# Mutations in a minibinder against Borreliaceae adenylate cyclase

The starting design is a helical minibinder of 78 residues, modelled against adenylate cyclase from Borreliaceae.

Target sequence: MFEIELKAFIPKNKLKKILKLANQKFKFIKEEIKNDTYYSNTEKIIRIRKFNTSEEIVTFKIQSLENDIEINREIEFKVDQINNFIFFLEEMNFKILYKKIKKSLIYQKGNLNIEINDIENLGFYLEIEKIIYDKNELSLAKTEIYETIKEFKLQNNIEKKSYFELILANQFKG

Starting design: GMTFAELKFELFKLVMFVSFLYVRAKNHSKETREFIMNVYLKYKDIYDNKVDDLSVEELEKAVEELREKKKKIEKLIQ

The predicted pose of the binder on its target:
């Protein structure tokens, strides 16, 4: 299982049009509030995501390179006692890297997951994701995601920097 | 040996790990934090703007230099 994702910045003056297009063309799934804490030991990143429903999910992301293409695999699981898990992470030399609050409107276009996100202190972003099970589908999946970004007319706003990189850059300004 | 693509990916990872070390150094001196930030900014610029113009040998040297700087930073902030 592999996650292929692109994101694009949504200028405030385009937000209403983007929302109108999403509501007209794609299936609305749900609204979520996600409180994310990222931990790192300088080799790996673990995210603890707390939803507005109080559910907590741990995500371990594995990044790899295959034929010059970056591939992300995500392993997700729940823990019964989050404080004991956090203590375990700290004993394994993981420390908090950053925190992020994301308010999401989630839509579906076929097998594409579409999120219109308000990232606290960063602004609005379109995120489009497809899960594939065969690495040979990678090129087609990227094309499909890009074409959907073009439907929103955001192809010139694609952001290749991670949210961590954006947060860090803001700290250097201030 | 590593291919150009493998070295480029290694450089990317090392740059990101130096940024993690900058965050870990939040309680260290201004001089220490500025050293780490300057290492990050130098190699981030190489990765973002210059890496595709490097030979395999030049890239391999940059990767090894950043590995050594990462180890020095880790010792400094332990």
């Amino acid at each position: 299982m592999f996650e292929i994702e692109l994101k694009a910045f949504i200028p405030k003056n385009k937000l209403k049009k983007i929302l109108k297009l999403a509501n007209q063309k794609f299936k609305f799934i749900k609204e979520e509030i996600k409180n994310d804490t990222y931990y790192s030991n300088t080799e790996k990143i673990i995210r603890i995501r707390k939803f507005n429903t109080s559910e907590e999910i741990v995500t371990f992301k594995i990044q790899s390179l295959e034929n010059d293409i970056e591939i992300n695999r995500e392993i997700e699981f729940k823990v019964d006692q989050i404080n004991n898990f956090i203590f375990f992470l700290e004993e394994m030399n993981f420390k908090i890297l950053y925190k992020k609050i994301k308010k999401s409107l989630i839509y579906q276009k076929g097998n594409l997951n579409i999120e219109i996100n308000d990232i606290e202190n960063l602004g609005f972003y379109l995120e489009i994701e497809k899960i594939i099970y065969d690495k040979n589908e990678l090129s087609l999946a990227k094309t499909e995601i890009y074409e959907t970004i073009k439907e929103f007319k955001l192809q010139n706003n694609i952001e290749k920097k991670s949210y961590f990189e954006l947060i860090l850059a803001n700290q250097f300004k201030g | 040996g590593m291919t150009f693509a493998e070295l480029k990916f290694e450089l990317f990872k090392l740059v990101m790990f130096v940024s993690f070390l900058y965050v870990r150094a939040k309680n260290h001196s201004k001089e220490t934090r500025e050293f780490i930030m300057n290492v990050y900014l130098k190699y981030k610029d190489i990765y973002d703007n210059k890496v595709d113009d490097l030979s395999v040998e030049e890239l391999e040297k940059a990767v090894e230099e950043l590995r050594e700087k990462k180890k020095k930073i880790e010792k400094l902030i332990q």

The binder's first helix supplies most of the interface, lying across target strands and loops and reaching target Phe164. Its second helix meets a helical patch formed by target Glu165, Leu168 and Phe172. All structures and binding effects described here are computed predictions, not laboratory measurements. Mutations are always in the binder.

1. What does p.Lys44Tyr do to a design in which the lysine forms a salt bridge with target Glu165? It is expected to reduce affinity. The variant has no reliable pose, but losing the charge pair is a likely cause.

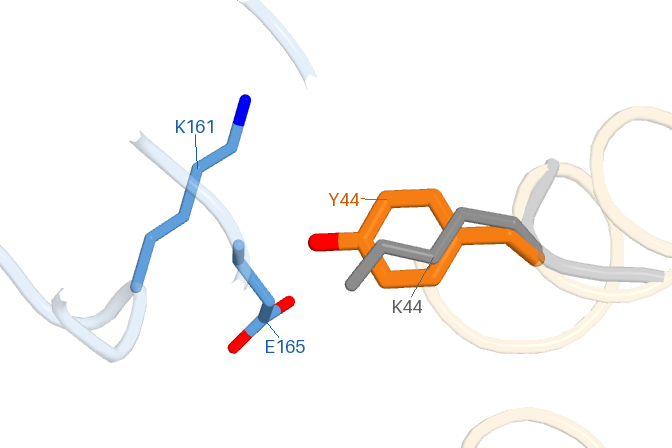
Overlay of p.Lys44Tyr on the earlier pose, with the old side chain gray, the new one orange, and target Lys161 and Glu165 blue. These views use one predicted model apiece and draw its polar contacts as dashes; the description keeps to bonds found in a majority of the models.

2. How does p.Phe9Asn fare, given that the ring rests on target Ser64, Leu65 and Glu70? Reduced affinity is expected. The new contacts are uncertain, though a small polar amide probably cannot cover the same surface.

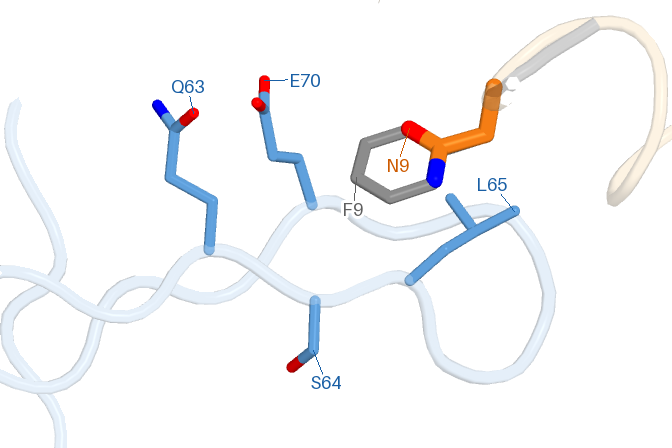
Overlay of p.Phe9Asn on the earlier pose, near target Ser64, Leu65 and Glu70.

3. What follows from p.Phe20Leu, where phenylalanine touches target Ser40, Thr42, Ile45, Leu97 and Phe164? This mutation is expected to reduce affinity. The binder cannot be placed with confidence; leucine may fit this broad patch less well.

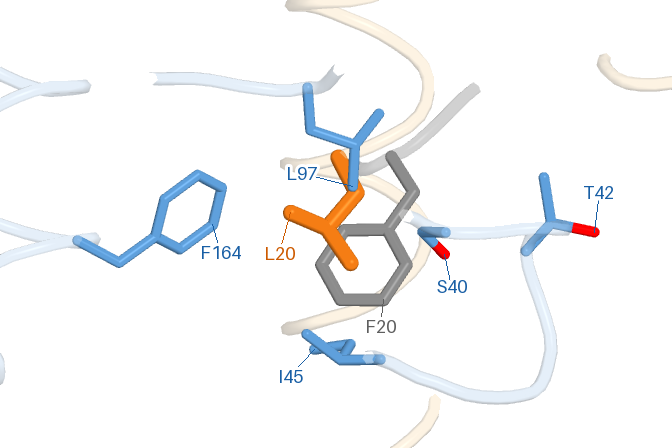
The p.Phe20Leu site among target Thr42, Ile45, Leu97 and Phe164.

4. Binder Ala5 sits against target Asp68, so what does p.Ala5His bring? The expected result is reduced affinity. No dependable pose emerges, but histidine may be too bulky beside this target loop.

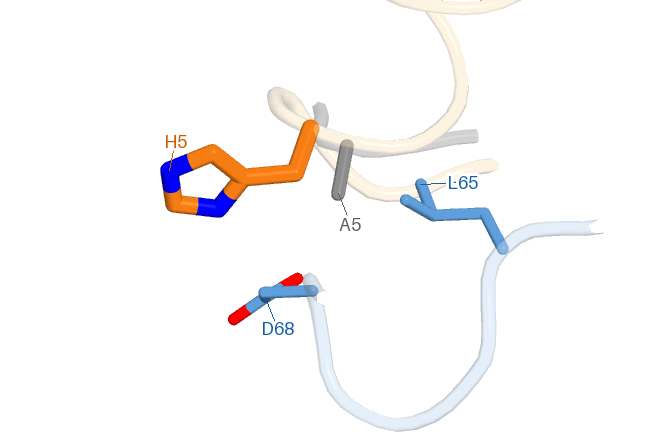
The p.Ala5His site beside target Leu65 and Asp68.

5. What about p.Arg24Phe, replacing an arginine that touches target Thr42 and Lys95 and hydrogen-bonds to the backbone of target Asn93? It is expected to enhance affinity and is carried forward. The ring contacts target Ser40, Thr42, Lys95 and Leu97, while binder Met16 gains target Ile45. Added nonpolar packing plausibly outweighs the lost hydrogen bond.

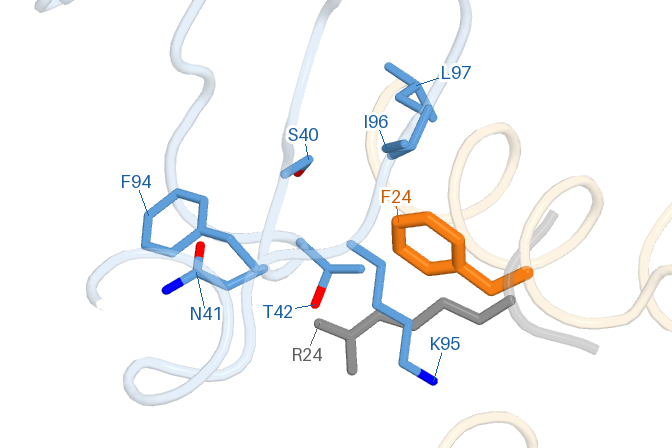
The p.Arg24Phe site with target Ser40, Thr42, Lys95 and Leu97.

6. How does p.Leu21Tyr + p.Tyr22Gln + p.Met37Glu compare with the best design so far, where these residues meet target Thr42, Leu168 and Phe172, respectively? A large reduction in affinity is expected, with no trustworthy pose. Polar groups may suit the target's nonpolar helical patch poorly, but no single mutation can be blamed.

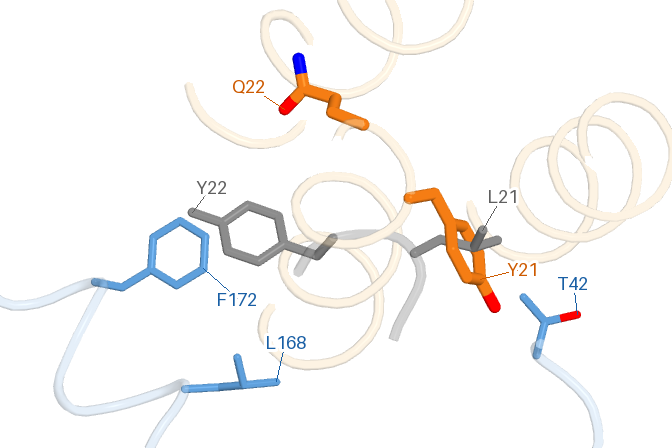
View of p.Leu21Tyr + p.Tyr22Gln with target Thr42, Leu168 and Phe172.

7. What happens with p.Tyr40Leu, on the second helix, where tyrosine leans on target Leu168? It is expected to reduce affinity sharply. The pose is unresolved, although leucine may lack the ring's reach.

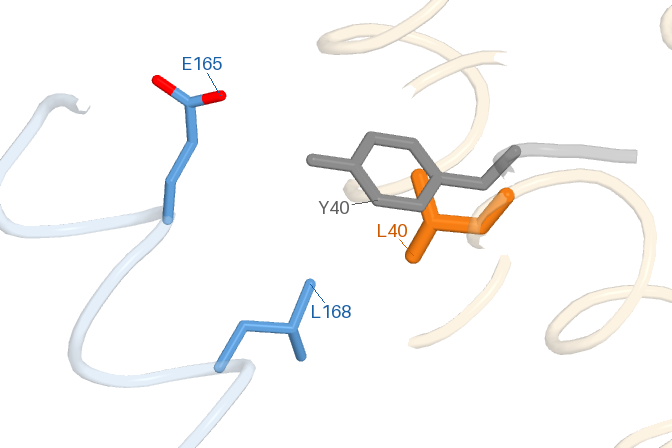
The p.Tyr40Leu site beside target Glu165 and Leu168.

8. Does p.Lys70Ala matter, when this third-helix lysine only grazes target Thr42? It is expected to reduce affinity greatly, and leaves no reliable pose. That faint contact does not explain so large an effect.

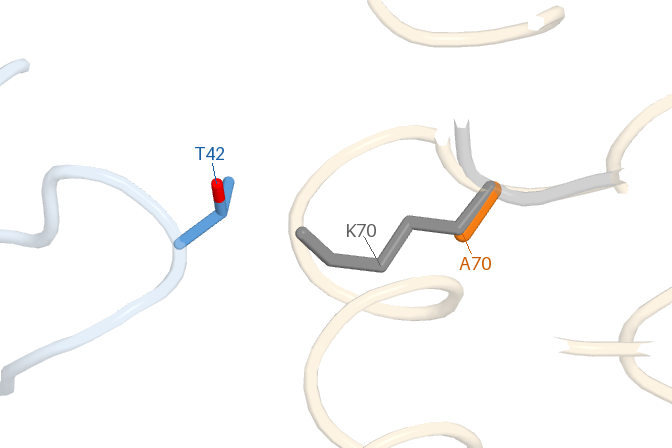
Overlay of p.Lys70Ala on the earlier pose, near target Thr42.

9. What comes of p.Val23Glu, where valine nestles against target Leu97 and Phe164? Affinity is expected to be much reduced. The variant's placement is uncertain, but burying a charge between hydrophobic side chains is probably costly.

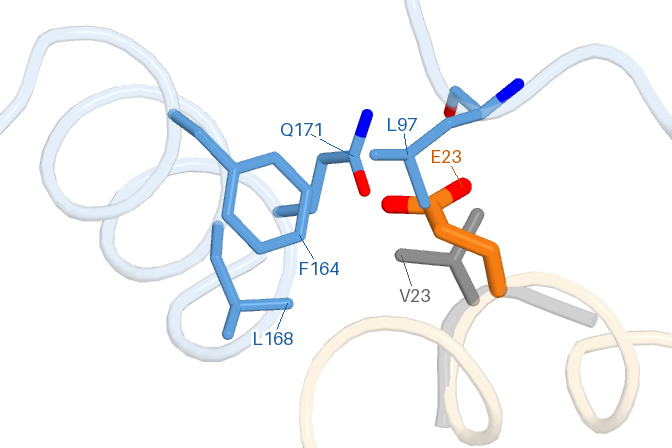
Overlay of p.Val23Glu on the earlier pose, near target Leu97 and Phe164.

10. How does the design take p.Glu6Ile + p.Tyr22Trp + p.Met37Val, at positions touching target Leu65, Leu168 and Phe172, respectively? Together they are expected to reduce affinity strongly. Altered side-chain shapes may spoil the fit, but there is no dependable pose, and the three effects cannot be separated.

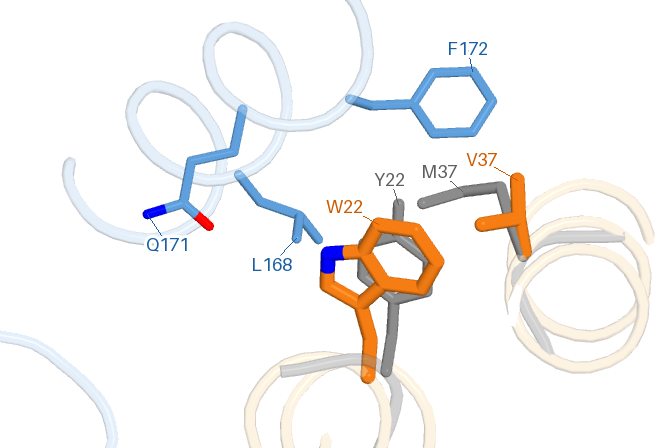
Overlay of p.Tyr22Trp + p.Met37Val on the earlier pose, near target Leu168 and Phe172.

11. What is the effect of p.Phe17Gln, where the ring lies against target Thr42 and Glu43? It is expected to enhance affinity greatly and is kept. Glutamine still touches target Thr42 and adds a hydrogen bond to target Glu43, suggesting that this polar loop prefers a polar partner. Binder Met16 trades target Ile45 for target Phe164 and Glu165, and binder Phe20 loses target Ser40.

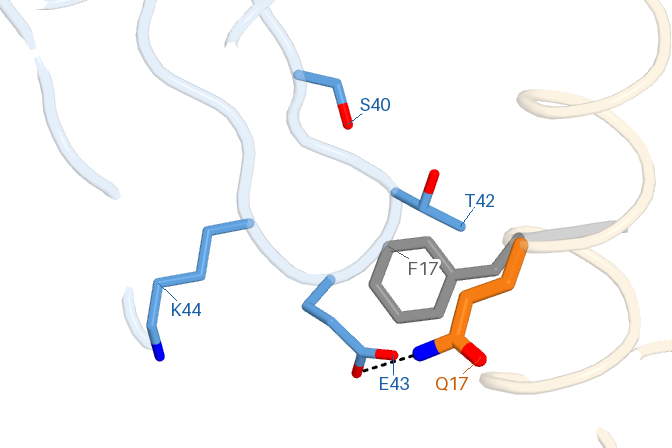
The p.Phe17Gln site beside target Thr42 and Glu43.

12. What does p.Phe20Leu + p.Val23Met + p.Lys70Asn do? Beforehand, the phenylalanine touches target Thr42, Ile45, Leu97 and Phe164, the valine shares the last two, and the lysine now forms a salt bridge with target Glu43. The set is expected to reduce affinity. Binder Leu20 exchanges target Phe164 for Glu43, binder Met23 additionally reaches target Tyr98, Leu168 and Gln171, and binder Asn70 has no lasting contact. Other contacts shift too, and the lost salt bridge is only one possible cause.

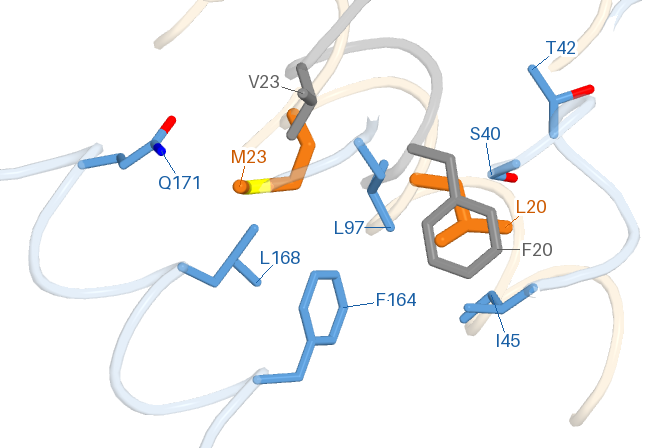
View of p.Phe20Leu + p.Val23Met with target Ile45, Leu97, Phe164 and Gln171.

13. With binder Tyr40 now touching target Leu168 and Phe172, how does p.Tyr40Ile fare? It is expected to reduce affinity substantially. Isoleucine retains only target Phe172. Taken with trial 7, this suggests that shorter aliphatic side chains cannot replace the ring.

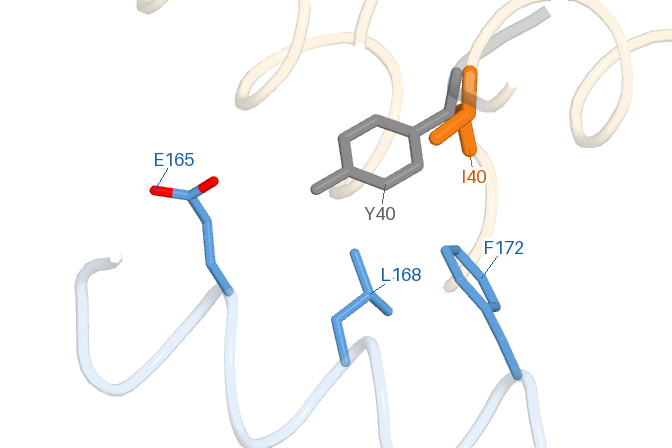
The p.Tyr40Ile site beside target Leu168 and Phe172.

14. What results from p.Phe12Lys, where the ring just brushes target Gln63? Enhanced affinity is expected, and the mutation joins the best design so far. Lysine forms a salt bridge with target Glu70, probably a better use of this position, although binder Met16 loses target Phe164 and Glu165.

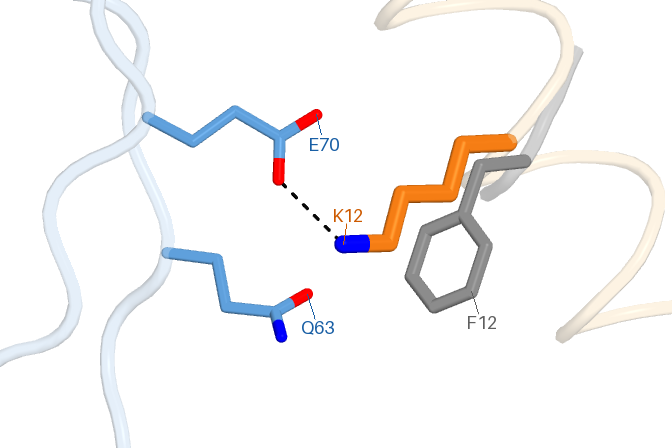
The p.Phe12Lys site beside target Gln63 and Glu70.

15. What about p.Lys12Tyr + p.Ser19Ile + p.Phe24Asp? The lysine pairs with target Glu70, the serine touches target Phe164, and the phenylalanine covers target Ser40, Lys95 and Leu97. The combination is expected to reduce affinity severely, and its pose is unsettled. Removing both a salt bridge and a packed ring could account for this, though each mutation's share is unknown.

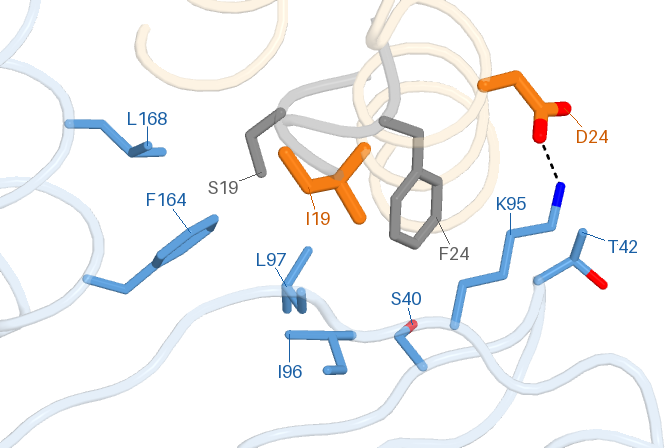
View of p.Ser19Ile + p.Phe24Asp with target Ser40, Lys95, Leu97 and Phe164.

16. Where does p.Met16Gln + p.Phe20Ile + p.Met37Lys lead? Binder Met16 skims target Ile45 and Gln63; binder Phe20 meets target Ser40, Thr42, Ile45, Leu97 and Phe164; binder Met37 touches target Phe172. The trio is expected to enhance affinity and is carried forward. Glutamine and lysine keep their predecessors' contacts, isoleucine retains target Thr42, Ile45 and Leu97, and binder Ser19 loses target Phe164. These contacts do not explain the gain.

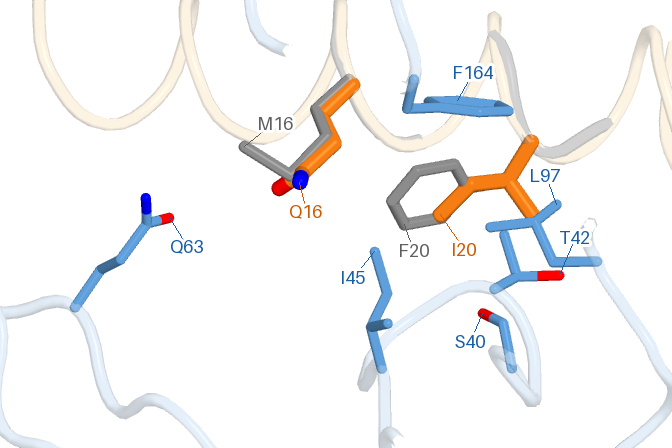
View of p.Met16Gln + p.Phe20Ile with target Thr42, Ile45, Gln63 and Leu97.

17. How does p.Gln16Met + p.Ala62Asp + p.Lys75Ala compare, when the glutamine lightly touches target Ile45 and Gln63 and the other two lack stable target contacts? Affinity is expected to stay about the same, so the set is not kept. Binder Met16 and Ser19 both reach target Phe164, apparently to little net effect, while the two third-helix positions remain unengaged.

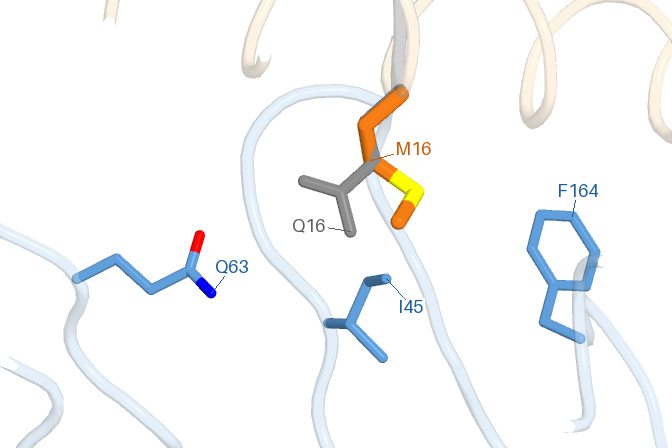
The p.Gln16Met site with target Ile45, Gln63 and Phe164.

18. What does p.Glu6Asp change, where glutamate rests on target Leu65? Expected affinity is essentially unchanged, and glutamate stays. The shorter aspartate scarcely reaches that leucine, suggesting that the contact contributes little.

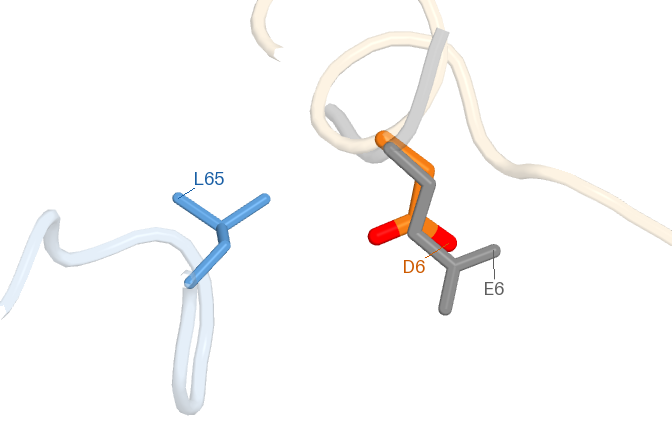
The p.Glu6Asp site beside target Leu65.

The best design overall comes from trial 16 and carries p.Phe12Lys + p.Met16Gln + p.Phe17Gln + p.Phe20Ile + p.Arg24Phe + p.Met37Lys. Its interface is confidently modelled, and these mutations together are expected to enhance affinity greatly over the start.

Final design: GMTFAELKFELKKLVQQVSILYVFAKNHSKETREFIKNVYLKYKDIYDNKVDDLSVEELEKAVEELREKKKKIEKLIQ

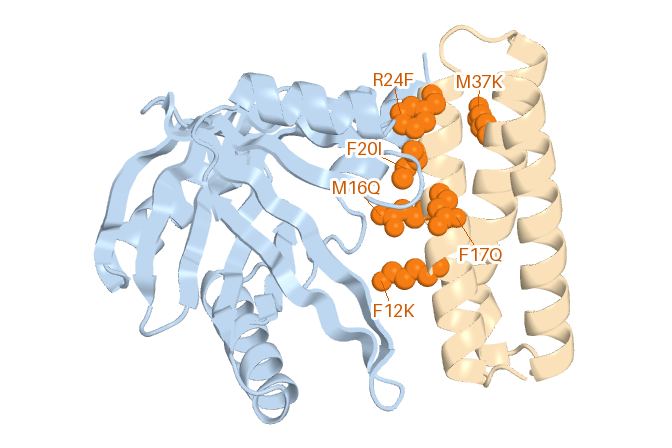
The final complex, with the target pale blue, the binder pale orange, and side chains that differ from the start as orange spheres.

What, then, does this target want from a binder? The predictions favor a nonpolar center, with binder Ile20, Val23 and Phe24 around target Leu97. They also favor rings on either side: binder Phe9 against target Leu65, and binder Tyr40 against target Leu168 and Phe172. Binder Tyr22 shares that patch, though it is only varied alongside other mutations. Around these contacts, the predictions favor matched polar partners: binder Gln17 and Lys70 for target Glu43, binder Lys12 for target Glu70, and binder Lys44 for target Glu165.

In the binder, they disfavor histidine at position 5, a small polar residue at 9, an acid at 23, shorter aliphatic side chains at 40, and losing the lysine at 44 or 70. At position 20, shape or context seems to matter, since leucine is predicted to reduce affinity while isoleucine belongs to a favorable combination.